Biochemist: This site on the DUF192 domain-containing protein from Peptoclostridium mixes greasy phenylalanines with charged lysine and arginine. How does an antibody Fv cover the rings and still accommodate the charges?

The target is: MKIKVAGEELILFSRARLANSFFKRFRGLMGIKGLPEGECLVITPCSSIHTFFMKFAIDAAFVDKDMRVLKIVKELRPGNTVMPVKGAYSVIEADSRFSPMKGLNVGDMLKLIDE

The starting Fv is: VH: DVQLQESGPSLVKPSQTLSLTCSVTGDVDTIYGLSWIRKFPGNRLEYMGFVTFNGIKYYNPSLKSRISITRDTSKNQYYLDLNSVTTEDTATYYCANVFGEYWGQGTLVTVSA VL: DIVLTQSPATLSVTPGNSVSLSCRASQSVDDDLHWYQQKSHESPRLLIKYASESVSGIPSRFSGSGSGTDFTLSINSVETEDFGMYFCQQDYTESITFGGGTKLEIK

Structural biologist: The structures and outcomes here are all computed predictions about the interface, not measurements. Numbering is sequential along each chain, with HC for heavy and LC for light. At the start, mostly HC side chains cover the target's helical Phe22, Phe23 and Phe26 and the loop rings Phe52 and Phe53. LC Asp31 and Asp32 form salt bridges with target Lys24.

Biochemist: Would HC Glu101 to Trp likely compromise the hold on the target?

Structural biologist: Unlikely; the hold is predicted to tighten, making this mutant the incumbent. In CDR-H3, the glutamate only grazes target Arg27, whereas tryptophan packs against it, plausibly because a broad, electron-rich ring suits a flat cation. HC Asp29 also gains contact with target Phe53, and HC Phe53 with target Met30.

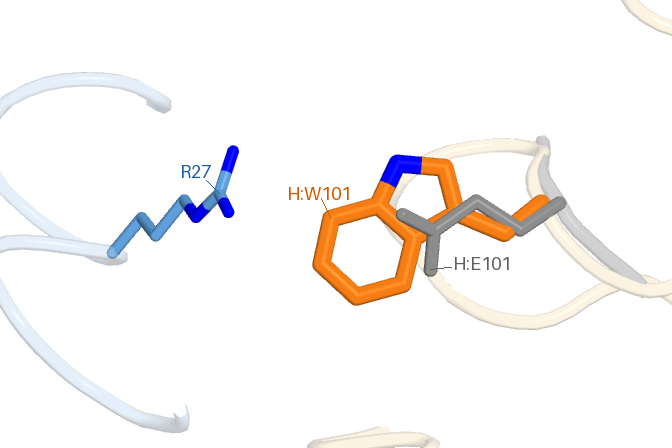
HC Glu101 to Trp beside target Arg27, with the old side chain gray, the new one orange and target residues blue. These views use one predicted model apiece and draw its polar contacts as dashes; some don't hold up in repeat predictions, and the text doesn't count them.

Biochemist: Before I order HC Phe53 to Tyr with HC Phe99 to Tyr, does the pair hurt binding?

Structural biologist: Yes, predicted binding suffers badly. HC Phe53, in CDR-H2, contacts target Phe26, Met30, His50, Phe52 and Phe53. HC Phe99, in CDR-H3, contacts target Phe23, Phe26 and Arg27. The mutant has no reliable pose. Burying hydroxyls there could be costly, but neither mutation can be singled out.

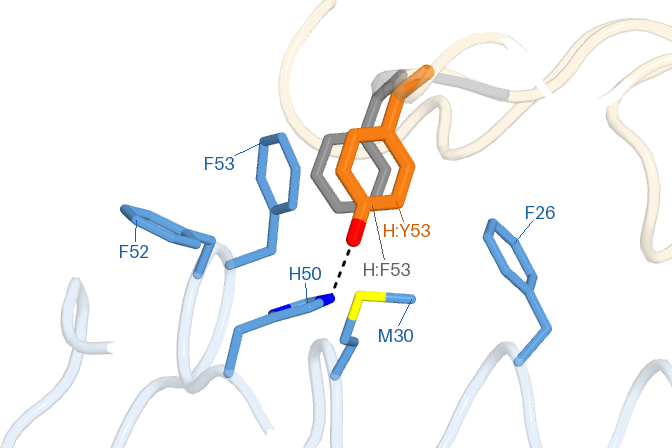
HC Phe53 to Tyr, with target Phe26, Met30, His50, Phe52 and Phe53.

Biochemist: Assume HC Asp29 to Tyr is introduced. Is binding predicted to drop?

Structural biologist: Yes, it is predicted to drop. The CDR-H1 aspartate rests against target Phe53, while tyrosine hardly reaches it. Apparently the larger ring cannot settle where the short side chain does.

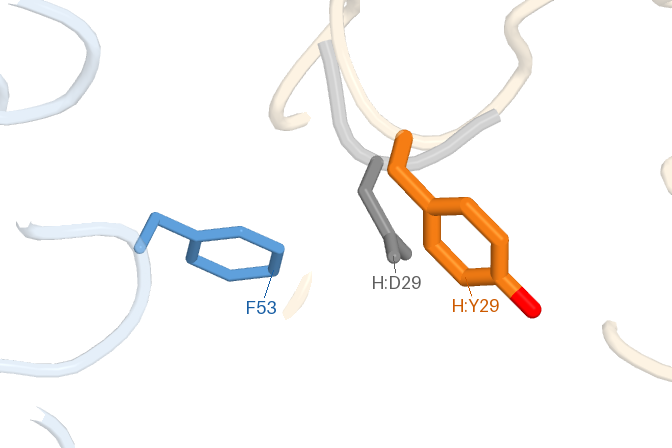
HC Asp29 to Tyr, with target Phe53.

Biochemist: Would HC Thr52 to Phe likely loosen the hold?

Structural biologist: Yes, the predicted hold weakens. This CDR-H2 threonine touches only target Phe26, and phenylalanine adds target Phe22 and Phe23. Those extra contacts don't explain the decline, though crowding might.

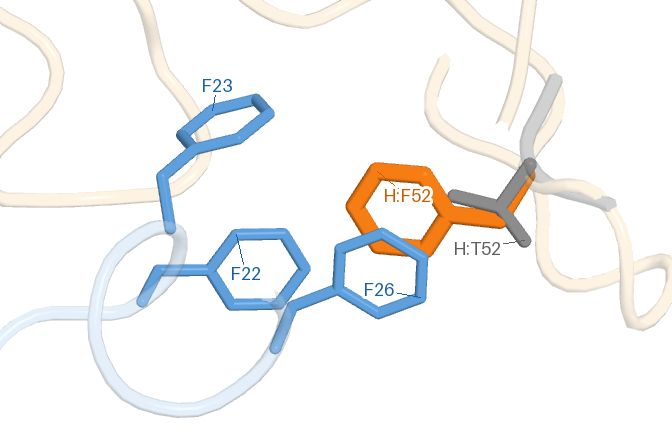
HC Thr52 to Phe, with target Phe22, Phe23 and Phe26.

Biochemist: Before HC Phe53 to Glu goes on the order sheet, does it hurt binding?

Structural biologist: Yes, predicted binding suffers severely, and no dependable pose emerges. The mutation swaps the ring nestled among the target's aromatics and Met30 for a carboxylate, which would probably shed water for little return.

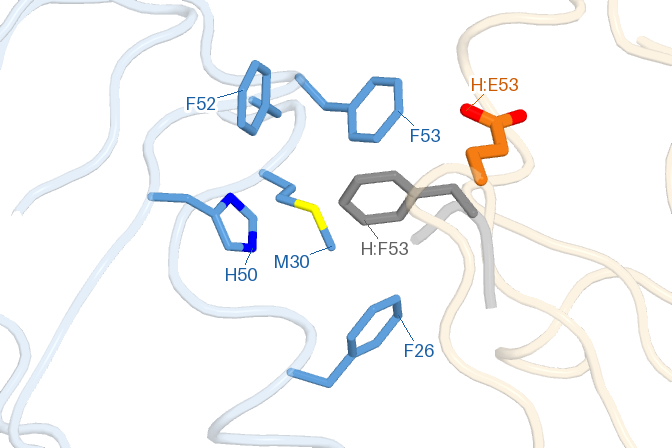
HC Phe53 to Glu, with target Phe26, Met30, His50, Phe52 and Phe53.

Biochemist: Assume HC Phe99 to Leu. Is binding predicted to fall?

Structural biologist: Yes, it is predicted to fall steeply. Leucine keeps target Arg27 but loses target Phe23 and Phe26, and HC Trp101 also comes off Arg27. Hydrophobicity alone seems insufficient without the ring's reach and flat face.

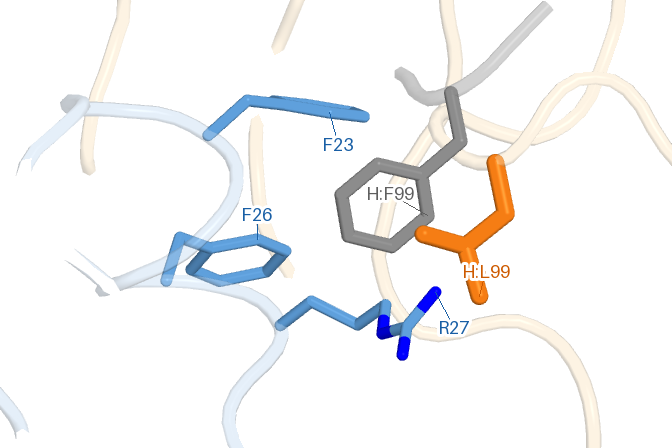
HC Phe99 to Leu, with target Phe23, Phe26 and Arg27.

Biochemist: Would HC Phe53 to Ile with LC Asp30 to Gln likely compromise the hold?

Structural biologist: Yes, the predicted hold is far weaker. Isoleucine replaces the ring in the aromatic cluster, and glutamine replaces a CDR-L1 aspartate that hydrogen-bonds to target Asn20. The mutant cannot be placed with confidence, and either mutation could be responsible.

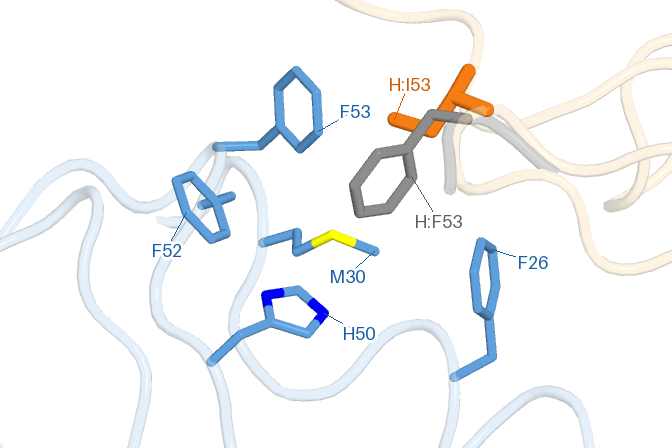
HC Phe53 to Ile, with target Phe26, Met30, His50, Phe52 and Phe53.

Biochemist: Before I order LC Tyr92 to Asn, does it hurt binding?

Structural biologist: No, it is predicted to be essentially neutral, so the incumbent stays. The CDR-L3 tyrosine packs against target Ser21 and makes a backbone-to-backbone hydrogen bond with target Phe22. Asparagine only brushes both, and LC Asp32 stops packing against target Lys24. Those contacts seem to contribute little.

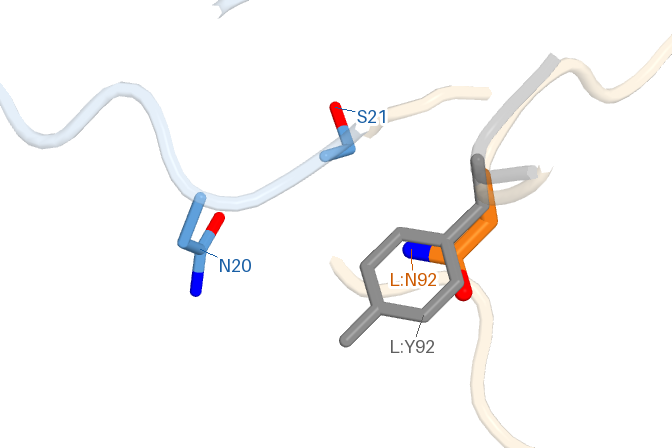
LC Tyr92 to Asn, with target Asn20 and Ser21.

Biochemist: Assume HC Phe53 to Met with LC Glu94 to Trp. Is binding predicted to drop?

Structural biologist: Yes, it is predicted to drop sharply, with no trustworthy pose. Flexible methionine replaces the ring in the cluster, while a bulky indole replaces the CDR-L3 glutamate lying against target Phe22. Lost ring packing or new crowding could each explain it.

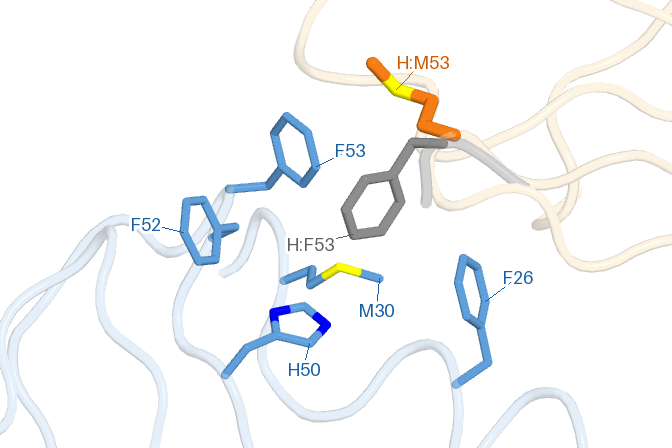
HC Phe53 to Met, with target Phe26, Met30, His50, Phe52 and Phe53.

Biochemist: Would LC Tyr92 to His likely weaken the hold?

Structural biologist: Unlikely; the predicted hold stays about the same, as does the incumbent. Like asparagine, histidine gives up tyrosine's contacts and merely skims target Ser21 and Phe22, again suggesting that tyrosine is dispensable here.

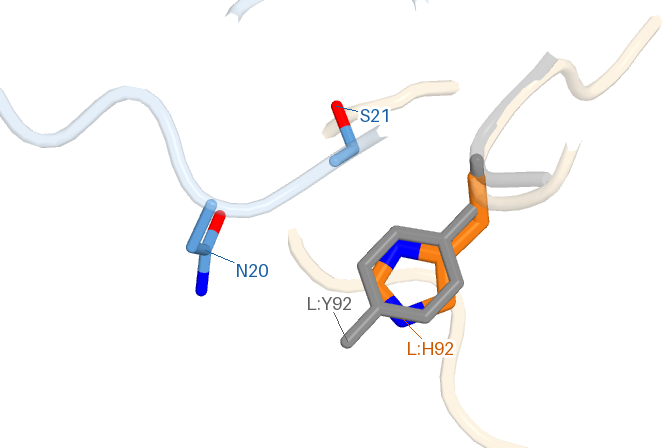
LC Tyr92 to His, with target Asn20 and Ser21.

Biochemist: Before I put LC Tyr92 to Arg on the order sheet, does it hurt binding?

Structural biologist: No, it is predicted to help, and this becomes the incumbent. Arginine keeps the packing on target Ser21 and adds a hydrogen bond to target Asn20, although the backbone bond to target Phe22 and LC Asp32's packing on target Lys24 disappear. Its length probably reaches a partner that asparagine and histidine miss.

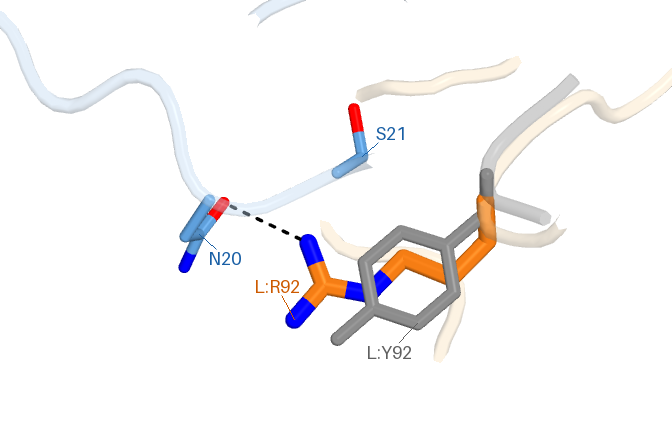
LC Tyr92 to Arg, with target Asn20 and Ser21.

Biochemist: Assume HC Phe99 to Asn. Is binding predicted to decline?

Structural biologist: Yes, a large decline is predicted, and the pose becomes uncertain. A small polar amide presumably cannot replace a ring spanning target Phe23, Phe26 and Arg27, which fits the leucine result.

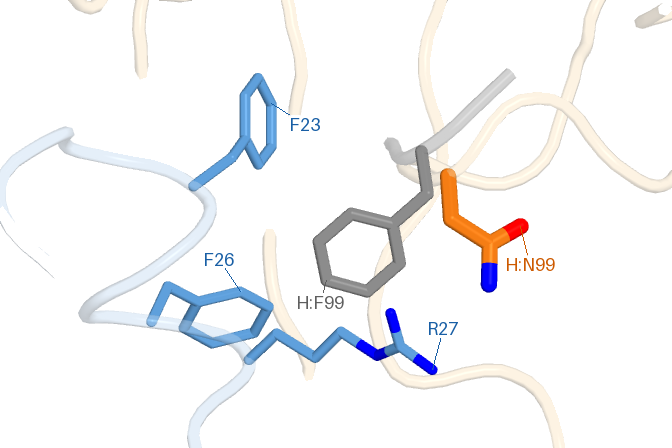
HC Phe99 to Asn, with target Phe23, Phe26 and Arg27.

Biochemist: Would HC Val98 to Gln with LC Tyr50 to Lys likely compromise the hold?

Structural biologist: Yes, heavily so in the prediction, which finds no convincing pose. The CDR-H3 valine lightly touches target Phe23 and Phe26, and the CDR-L2 tyrosine packs against target Lys24. An amide beside the rings or a lysine facing a lysine could be unfavorable, but I can't separate the two.

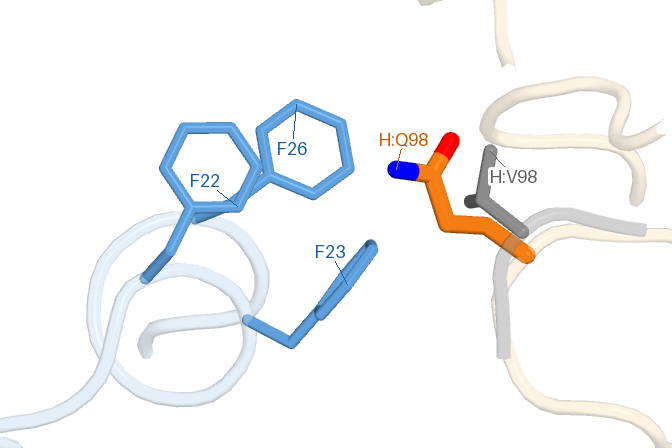
HC Val98 to Gln, laid onto the earlier design's pose, with target Phe22, Phe23 and Phe26.

Biochemist: Before I order HC Phe53 to Trp with LC Ile96 to Pro, does the pair hurt binding?

Structural biologist: No, predicted binding improves, and both mutations pass into the new incumbent. Tryptophan keeps target Phe26, His50 and Phe53, and trades Met30 for Phe52, which the phenylalanine no longer reaches at this stage. In CDR-L3, proline packs against target Phe23 as isoleucine does. The indole may fill the cluster better, or proline may stiffen its loop; neither earns the credit alone.

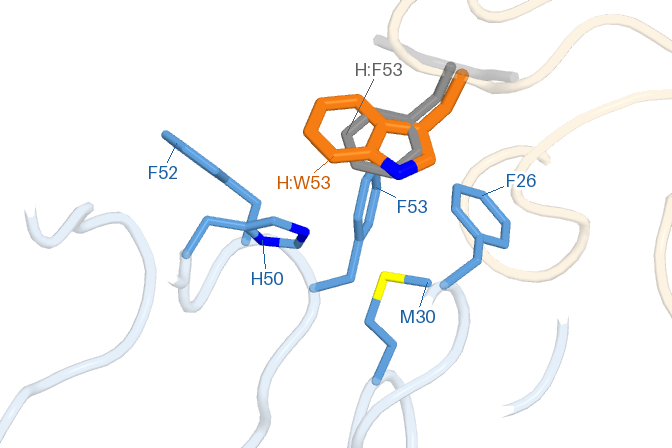
HC Phe53 to Trp, with target Phe26, Met30, His50, Phe52 and Phe53.

Biochemist: Assume two reversions, HC Trp53 to Phe and HC Trp101 to Glu. Is binding predicted to drop?

Structural biologist: Yes, it is predicted to drop. Phenylalanine touches the same target residues as tryptophan, and glutamate swaps packing on target Arg27 for a salt bridge. LC Lys49 no longer sits near that like charge, yet the mutant still fares worse, and LC Arg92 loses its packing on target Ser21. This fits a preference for a ring on Arg27, although both reversions may contribute.

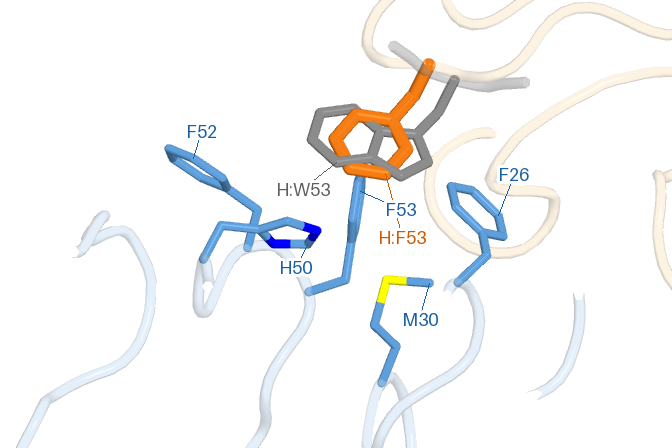
HC Trp53 to Phe, with target Phe26, Met30, His50, Phe52 and Phe53.

Biochemist: Would HC Asp29 to Ala with HC Phe50 to Leu likely loosen the hold?

Structural biologist: Yes, the predicted hold loosens. Alanine nearly loses aspartate's contact with target Phe53, and leucine, in CDR-H2, keeps target Phe23 but releases Phe22. HC Tyr58 picks up target Phe22 and HC Val98 packs against target Phe26, apparently without compensating. Either smaller side chain could carry the cost.

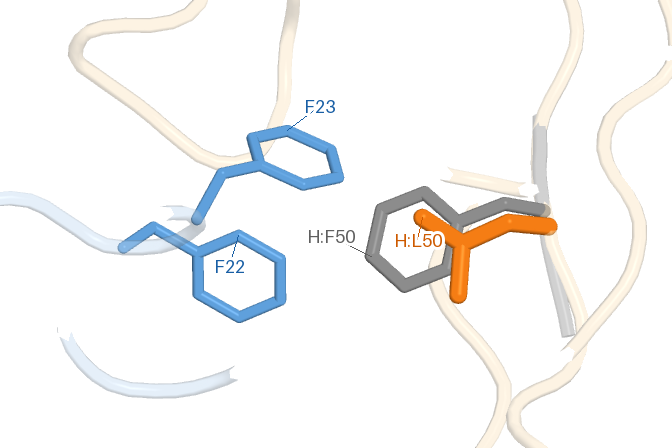
HC Phe50 to Leu, with target Phe22 and Phe23.

Biochemist: Before I order HC Val98 to Tyr, does it hurt binding?

Structural biologist: Yes, predicted binding suffers greatly. Tyrosine packs against target Phe23 and Phe26, which valine only grazes, but HC Phe99 loses Phe26. LC Arg92 gains a backbone hydrogen bond with target Phe22, and LC Lys49 is no longer near target Arg27. I infer that the new ring disturbs a more valuable neighbor.

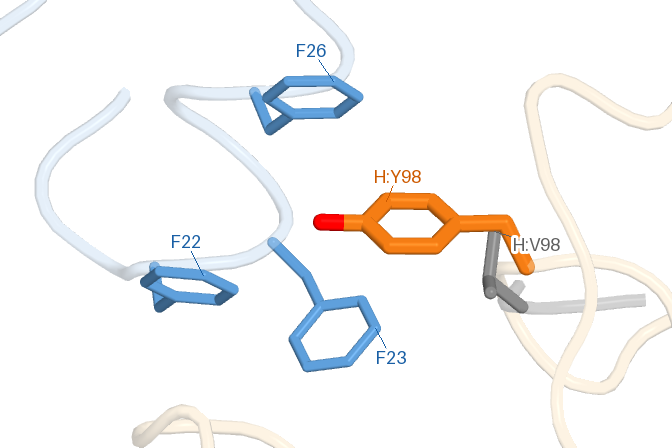
HC Val98 to Tyr, with target Phe22, Phe23 and Phe26.

Biochemist: Which design comes out best overall?

Structural biologist: The incumbent carrying HC Trp53, HC Trp101, LC Arg92 and LC Pro96. Its predicted binding is far better than the starting design's, though the modelled interface is only moderately confident.

Its sequence is: VH: DVQLQESGPSLVKPSQTLSLTCSVTGDVDTIYGLSWIRKFPGNRLEYMGFVTWNGIKYYNPSLKSRISITRDTSKNQYYLDLNSVTTEDTATYYCANVFGWYWGQGTLVTVSA VL: DIVLTQSPATLSVTPGNSVSLSCRASQSVDDDLHWYQQKSHESPRLLIKYASESVSGIPSRFSGSGSGTDFTLSINSVETEDFGMYFCQQDRTESPTFGGGTKLEIK

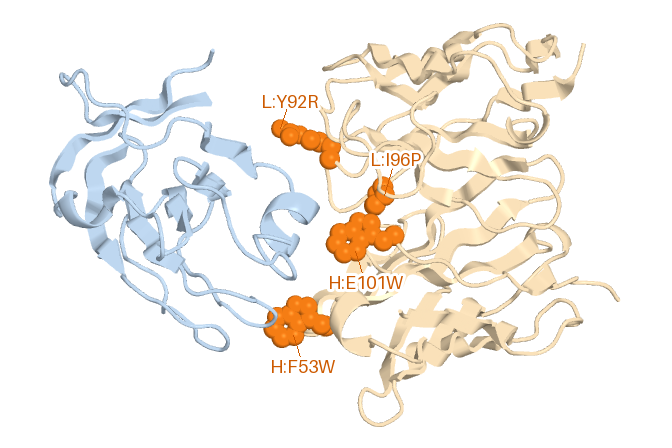
The whole final complex, with the target pale blue, the binder pale orange and side chains differing from the start as orange spheres.

Biochemist: So what does this target want from a binder?

Structural biologist: The predictions favor an aromatic core: Phe at HC 99 across target Phe23, Phe26 and Arg27, Trp or Phe at HC 53 in the ring cluster, and Trp at HC 101 against Arg27. HC Tyr32 and Phe50 extend that cover, and LC Pro96 is accepted beside target Phe23.

At the polar edge, they favor Arg at LC 92, reaching target Asn20. The model also pairs LC Asp31 and Asp32 with target Lys24, and LC Glu53 with target Arg17, though no mutant probes those salt bridges.

They argue against a charge at HC 53, smaller nonaromatic side chains at HC 99, and bulky rings at HC 29, 52 or 98, where the compact originals fare better.